The target is a bacterial DinB superfamily protein.

Target sequence: MFVRYQKLNEDHIERYLRRVESIPLNRRPLWGGMDAGQMFAHLRRSLELALGDYPEPDHSIWLTRIIGRIVFTPIPWPHGKIKSPGYFFPETIEGEPERRRLLEMMQKFVRETQENPNRIIASPQFGPMNMLRWSKVLGRHFEHHLRQFGV

Starting binder sequence: ELKALEKEVMENAGSSEEVRDKVYKKVEKVTNEEIEKIKKSGGSGAKDQIKKLLIFALGLTAILVLSDFAN

This is the structural model for those sequences.
């Protein structure tokens, strides 16, 4: 079943904000092992990478750059069938503060993309991408995890 | 060699970022070496062999990529 999604941009951000706001903190995910707070932190980190706020070297190889063009499409992703190393969260994640940080970072990303859509930030796995490409990557990633929580 | 690579990818999907980075590099190294072997031997079947190799390598890479962020 194909997964329709929208870019994380000015045209679609309000729907994404409402979906993030709508998740009860105690809702169980439909797949995987993250709770809502951990998922909010996971999405916030992806925004930090896109904004250059988390300086990771470009570790991409030509194979991962090609895969990055394929997986951020409506093609379905497996649900919980590949073991994750886990984004290790050794400290308690408070869900409501993390939701607030995520909502703020989403708005920051859209504003900065509007101001400088051709800025290039390297993805650690997928290599250099402009902000318009990041908005597509983030849109698909957000769609996956929002659906993970039933919204 | 390609079967050993597949086994290593499947065993390390979902591992730590450091372990997966090493496996990505091994996938790249083995793939590049096999491409060079096919190019050196030449022949009319080289393009088909390279295509099959690329599909295999992209499949392994997709497994690793999705283990990194789709859970």
């Amino acid at each position: 079943m194909f997964v329709r999604y929208q870019k994380l941009n000015e045209d679609h951000i309000e729907r994404y904000l409402r979906r993030v706001e709508s998740i009860p903190l105690n809702r169980r995910p439909l797949w995987g092992g993250m709770d809502a707070g951990q998922m909010f932190a996971h999405l916030r980190r992806s925004l930090e990478l896109a904004l250059g706020d988390y300086p990771e070297p470009d570790h991409s190889i030509w194979l991962t750059r090609i895969i990055g063009r394929i997986v951020f499409t409506p093609i379905p992703w497996p649900h919980g069938k590949i073991k994750s190393p886990g984004y290790f969260f050794p400290e308690t994640i408070e869900g409501e503060p993390e939701r607030r940080r995520l909502l703020e970072m989403m708005q920051k990303f859209v504003r900065e993309t509007q101001e400088n859509p051709n800025r290039i930030i390297a993805s650690p796995q997928f290599g250099p991408m402009n902000m318009l490409r990041w908005s597509k990557v983030l849109g698909r990633h957000f769609e996956h995890h929002l659906r993970q929580f039933g919204v | 060699e390609l079967k050993a690579l597949e086994k290593e990818v499947m065993e390390n999907a979902g591992s730590s970022e450091e372990v997966r980075d090493k496996v990505y590099k091994k996938v790249e190294k083995v793939t590049n070496e096999e491409i060079e072997k096919i190019k050196k031997s030449g022949g009319s079947g080289a393009k088909d062999q390279i295509k099959k190799l690329l599909i295999f390598a992209l499949g392994l890479t997709a497994i690793l990529v999705l283990s990194d962020f789709a859970n």

All structures described here, and all gains, losses and ties, are computed estimates rather than measurements.

## Round 1

What does Ile35→Met + Leu58→His do to the binder? It is predicted to diminish binding sharply, so the starting design remains the parent sequence. Ile35 has no consistent partner, but Leu58, in helix 3, rests against the target's Leu63, Ile66 and Ile67. The variant cannot be placed reliably on the target. A polar histidine probably suits that greasy patch poorly, though the two substitutions are not separated.

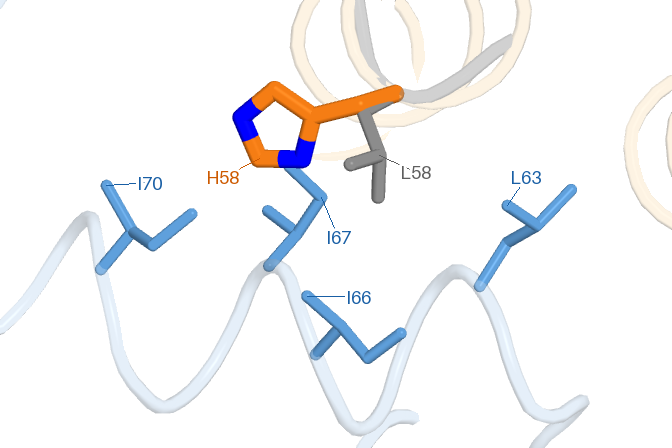
Leu58→His overlaid on the parent's pose, with the old side chain gray, the new one orange, and target Leu63, Ile66, Ile67 and Ile70 blue. Each close-up shows one of several predicted models, with close polar atoms joined by dashes; the text counts only contacts that most of the models share.

## Round 2

How does Glu17→Met, in helix 2, fare? It is far superior by the score and becomes the parent sequence. The glutamate sits near another negative charge, the target's Glu56, whereas methionine lies against target Pro124 and Gln125. The substitution likely helps twice, removing a repulsion and adding a flexible, nonpolar contact.

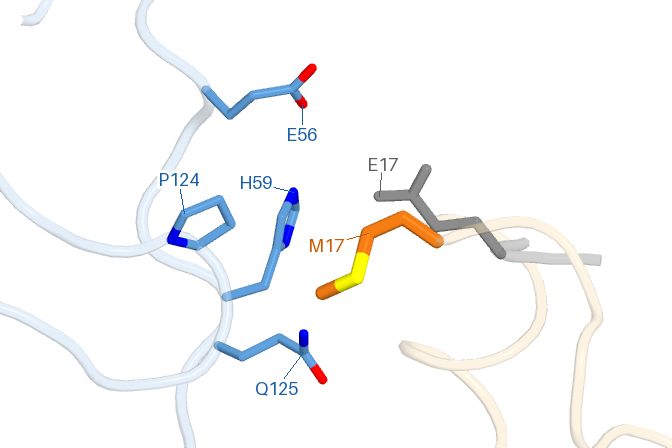
Glu17→Met near target Glu56, His59, Pro124 and Gln125.

## Round 3

Does the loop substitution Ala13→Gly matter? It is inferior by the score and is dropped. Alanine grazes the target's Ile82 and Lys83, and glycine only Lys83, while binder Asp21 gains a hydrogen bond to target His59. These shifts explain little; glycine may make the loop too flexible.

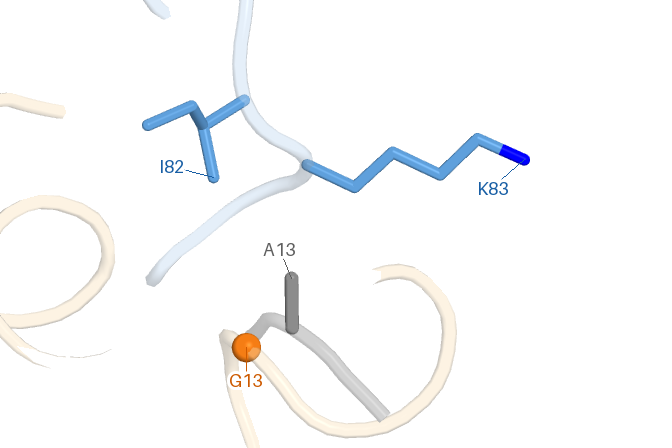
Ala13→Gly beside target Ile82 and Lys83.

## Round 4

What follows from Asp21→Gln + Ala62→Glu? Predicted binding diminishes steeply, and the parent sequence stands. Position 21 touches target His59 either way. In helix 3, however, Ala62 fits against target Ile67, while glutamate only brushes Ile67 and Trp77. A charge is probably costly on this nonpolar surface. Binder Met17, Tyr24 and Asp68 also lose interactions with target Gln125.

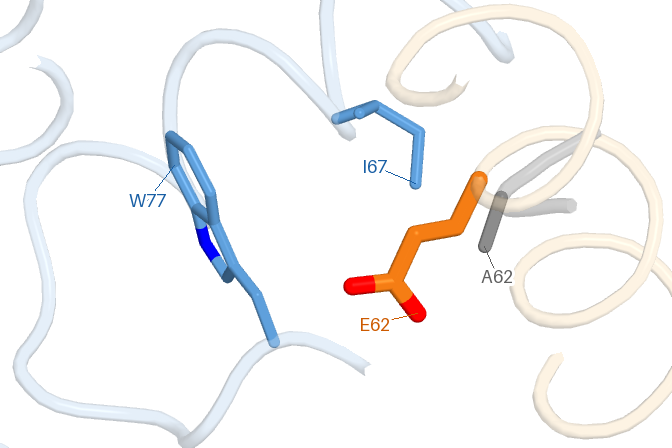
Ala62→Glu near target Ile67 and Trp77.

## Round 5

How does helix 3 respond to Ser67→Trp? The variant is far inferior by the score and is discarded. Serine lightly touches the target's Ile82 and Lys83; with tryptophan, no dependable binding arrangement emerges. There may be no room for so large a ring.

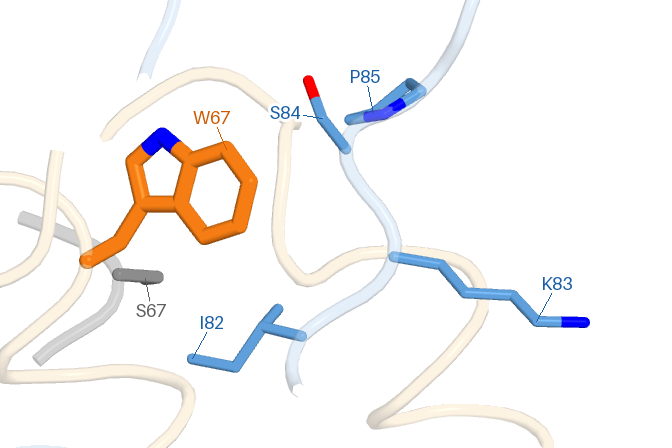
Ser67→Trp with target Ile82, Lys83, Ser84 and Pro85.

## Round 6

Where does Asn32→Asp + Asp68→Glu lead? The pair is predicted to boost binding, and both substitutions are kept. In helix 2, Asn32 only skims target Trp62, whereas aspartate, a good acceptor, forms a hydrogen bond with it. In helix 3, either acid at position 68 bonds to target Gln125. The added bond is a plausible cause, but neither substitution is tested alone.

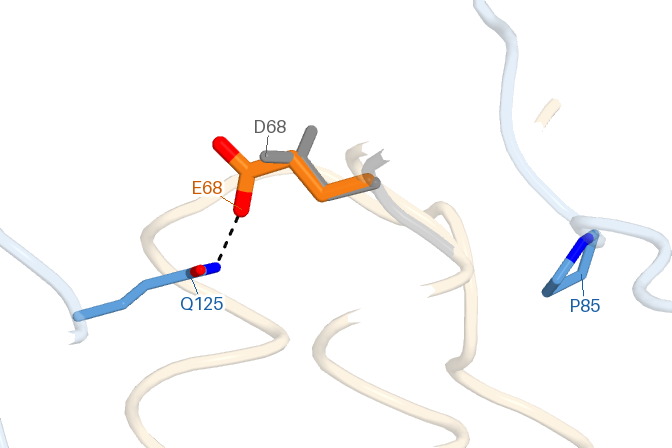
Asp68→Glu near target Pro85 and Gln125.

## Round 7

What about Leu58→Phe + Ala70→Gly? This pair is predicted to diminish binding greatly and is set aside. Leu58 nestles among target Leu63, Ile66 and Ile67. Ala70, in the binder's tail, leans on target Trp77 and hydrogen-bonds through its backbone to His144. The variant's placement is uncertain, so the cause is too: phenylalanine may crowd the patch, or glycine may loosen the tail.

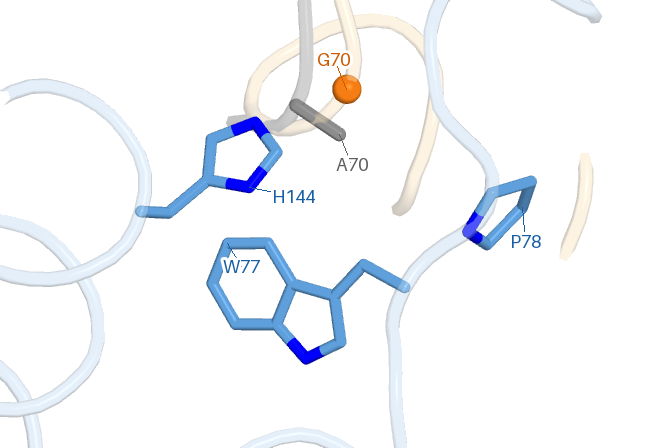
Ala70→Gly beside target Trp77, Pro78 and His144.

## Round 8

What is the effect of Ser44→Glu? It is about level by the score, and the parent sequence keeps its serine. Neither residue at this loop position holds a lasting contact with the target, which probably explains the tolerance. A new contact between binder Tyr24 and target Gln125 brings no evident benefit.

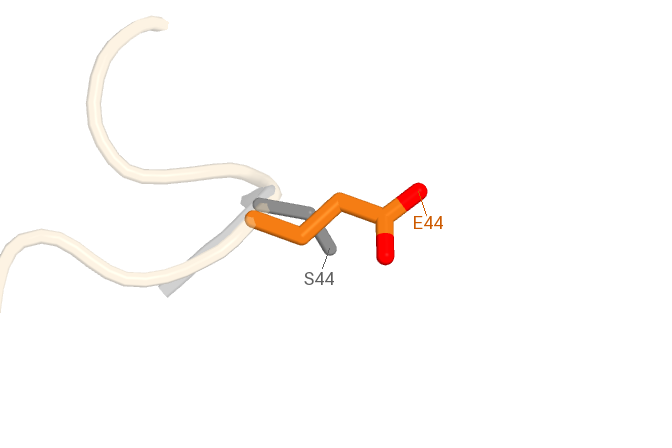
Ser44→Glu, with no target residue near enough to draw.

## Round 9

How does Asp21→Ala + Ile50→Leu compare with the parent sequence? It is superior by the score and takes its place. Alanine preserves the contact with target His59, and position 50, in helix 3, still has no regular target partner. The gain may come from helix 2 settling differently: binder Met17 now reaches target His59, binder Tyr24 meets target Ile61, and binder Arg20 hydrogen-bonds to target Gln125. Either substitution could be responsible.

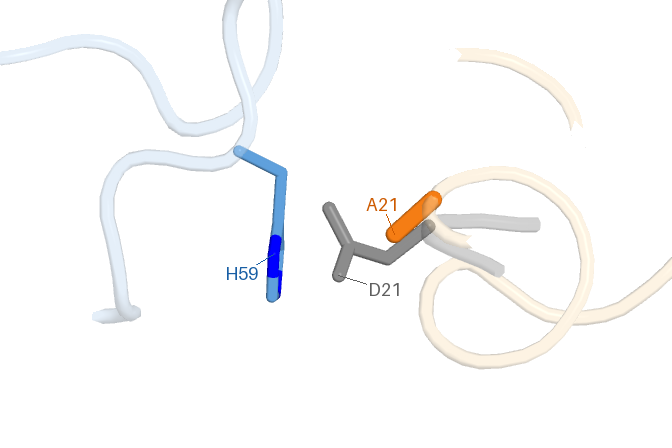
Asp21→Ala beside target His59.

## Round 10

What happens with Ala62→Leu + Leu64→Thr, both in helix 3? They are predicted to diminish binding and are not kept. Leu62 presses on target Ile67, which alanine only grazes in this parent, and position 64 stays in faint contact with target Gln125. Meanwhile, binder Thr31 loses target Leu63. Extra bulk might nudge the helices out of place, or threonine might weaken helix 3.

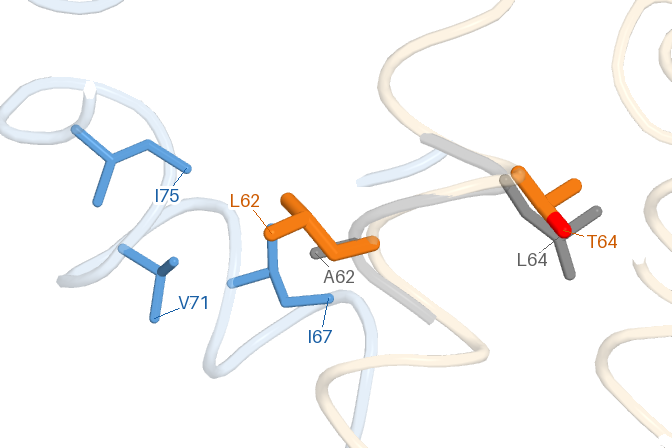
Ala62→Leu + Leu64→Thr with target Ile67, Val71 and Ile75.

## Round 11

Which way does Leu54→Ile + Glu68→Met move the design? The result is inferior by the score, leaving the parent sequence unchanged. In helix 3, Leu54 rests on target Trp62, a contact the differently branched isoleucine loses. Met68 gives up glutamate's hydrogen bond to target Gln125, instead touching Tyr87 and Phe88 and bonding through its backbone to His42. The new contacts apparently do not repay the losses.

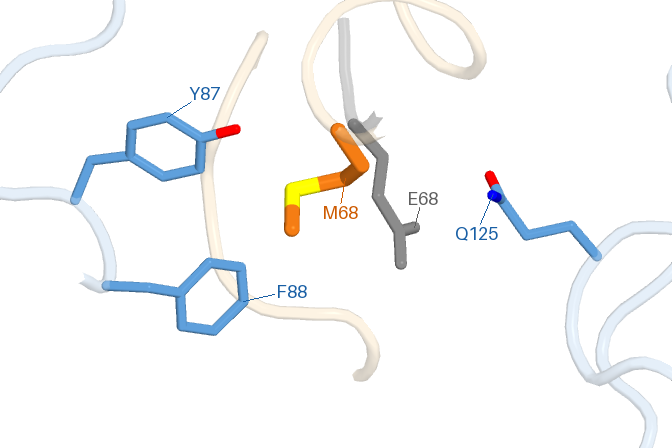
Glu68→Met near target Tyr87, Phe88 and Gln125.

## Round 12

What comes of Asp32→Ser + Phe69→Leu? Predicted binding diminishes, and the pair is dropped. Serine loses aspartate's hydrogen bond to target Trp62, and binder Thr31 also parts from that ring. Binder Tyr24 shifts from target Gln125 to His59. At the end of helix 3, Leu69 retains phenylalanine's partners, so suspicion falls on position 32.

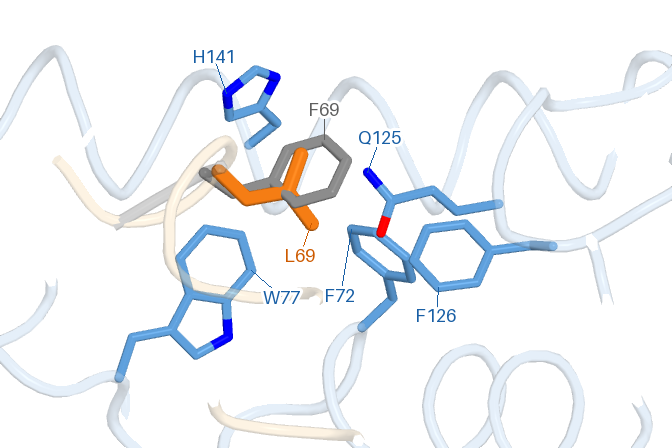
Phe69→Leu among target Phe72, Trp77, Gln125, Phe126 and His141.

## Round 13

And what does Phe69→Leu do alone? Predicted binding is essentially unchanged, and Phe69 stays. Both side chains fit against the target's Phe72, Trp77, Phe126 and His141, with a backbone hydrogen bond to His145. This aromatic pocket seems to accept a sizeable nonpolar residue without requiring a ring. The tie also points to Asp32→Ser as the likely liability in the previous round.

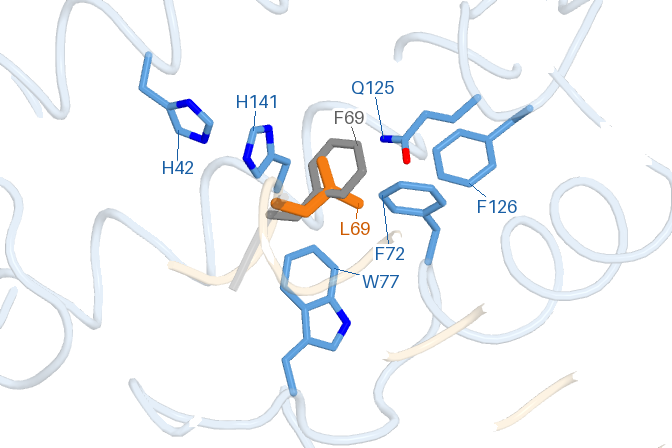
Phe69→Leu with target His42, Phe72, Trp77, Gln125, Phe126 and His141.

## Round 14

How does Glu28→Met, in helix 2, turn out? It is far inferior by the score and is rejected. Both residues lie against target Ile61 and Trp62, but only glutamate hydrogen-bonds to the backbone of Trp62. Binder Arg20 and Tyr24 also lose their bonds to target Gln125. Glutamate may help align the helix, with its carbon stem packing and its tip making a polar contact.

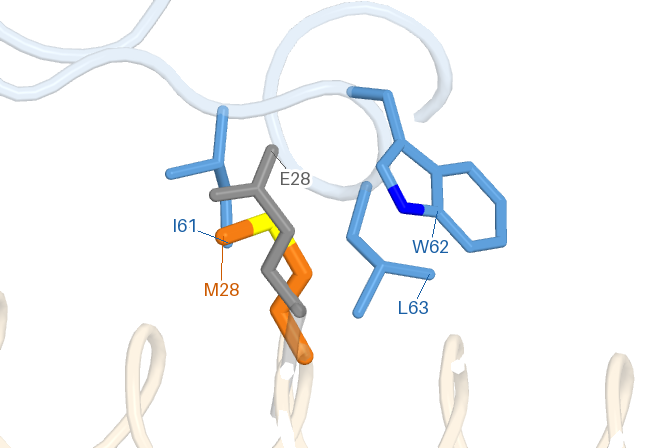
Glu28→Met beside target Ile61, Trp62 and Leu63.

## Round 15

What does Leu2→Lys + Arg20→Lys bring? It is predicted to boost binding, and both substitutions enter the parent sequence. Position 2, in helix 1, has no persistent target contact either way. Lys20 merely brushes target Pro85, and the hydrogen bonds to target Gln125 from binder positions 20, 24 and 68 disappear. In exchange, binder Val65 and Leu66 reach target Thr64 and Ile82 respectively, and binder Ser67 makes a backbone bond to target Ser84. Closer seating of helix 3 may outweigh the losses, though the contacts do not show how either lysine causes it.

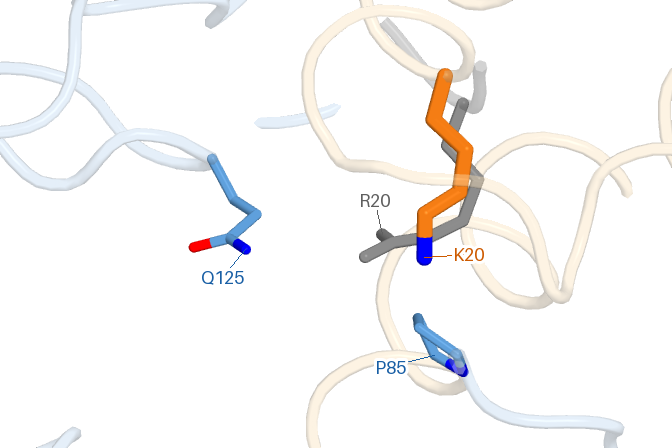
Arg20→Lys near target Pro85 and Gln125.

## Round 16

How does Glu28→Phe + Ala62→Tyr perform? It is predicted to diminish binding severely and is not adopted. Each ring keeps the existing target contacts and extends them, Phe28 to Leu63 and Tyr62 to Val71. Yet binder Thr31 separates from target Trp62 and Leu63, and binder Asp32 loses its bond to Trp62. The added bulk may pry that part of helix 2 away.

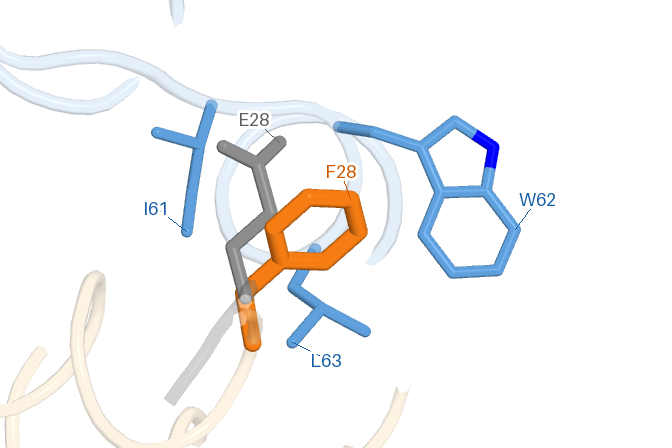
Glu28→Phe beside target Ile61, Trp62 and Leu63.

## What the predictions favor

The best design is the one from round 15, far superior to the start by the score. It carries Leu2→Lys + Glu17→Met + Arg20→Lys + Asp21→Ala + Asn32→Asp + Ile50→Leu + Asp68→Glu, and its interface is modelled with confidence.

Final binder sequence: EKKALEKEVMENAGSSMEVKAKVYKKVEKVTDEEIEKIKKSGGSGAKDQLKKLLIFALGLTAILVLSEFAN

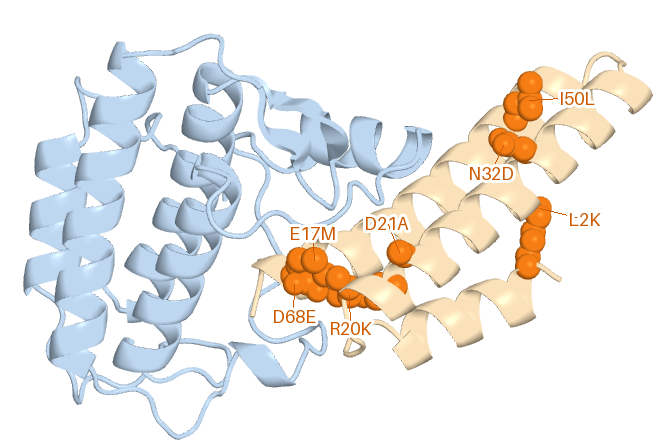
The final complex, with the target pale blue, the binder pale orange, and side chains that differ from the start as orange spheres.

The predictions favor a largely nonpolar face on binder helix 3. Leu58, Thr61, a small Ala62 and Val65 cover the target patch around Leu63 and Ile67, while binder Leu54 meets target Trp62. Binder Leu66, Phe69 and Ala70 gather around target Trp77, with leucine serving about equally at 69. On binder helix 2, the preferences are methionine over an acid at 17, near target Glu56, and Glu28 and Asp32, which can accept hydrogen bonds, beside target Trp62.

The predictions argue against glycine at binder position 13, methionine at 28 and tryptophan at 67. Less directly, since these come only in pairs, they discourage replacing Leu58 or putting bulk or charge at 62. Added contacts in one spot appear to be worth little when they unseat the rest of the interface.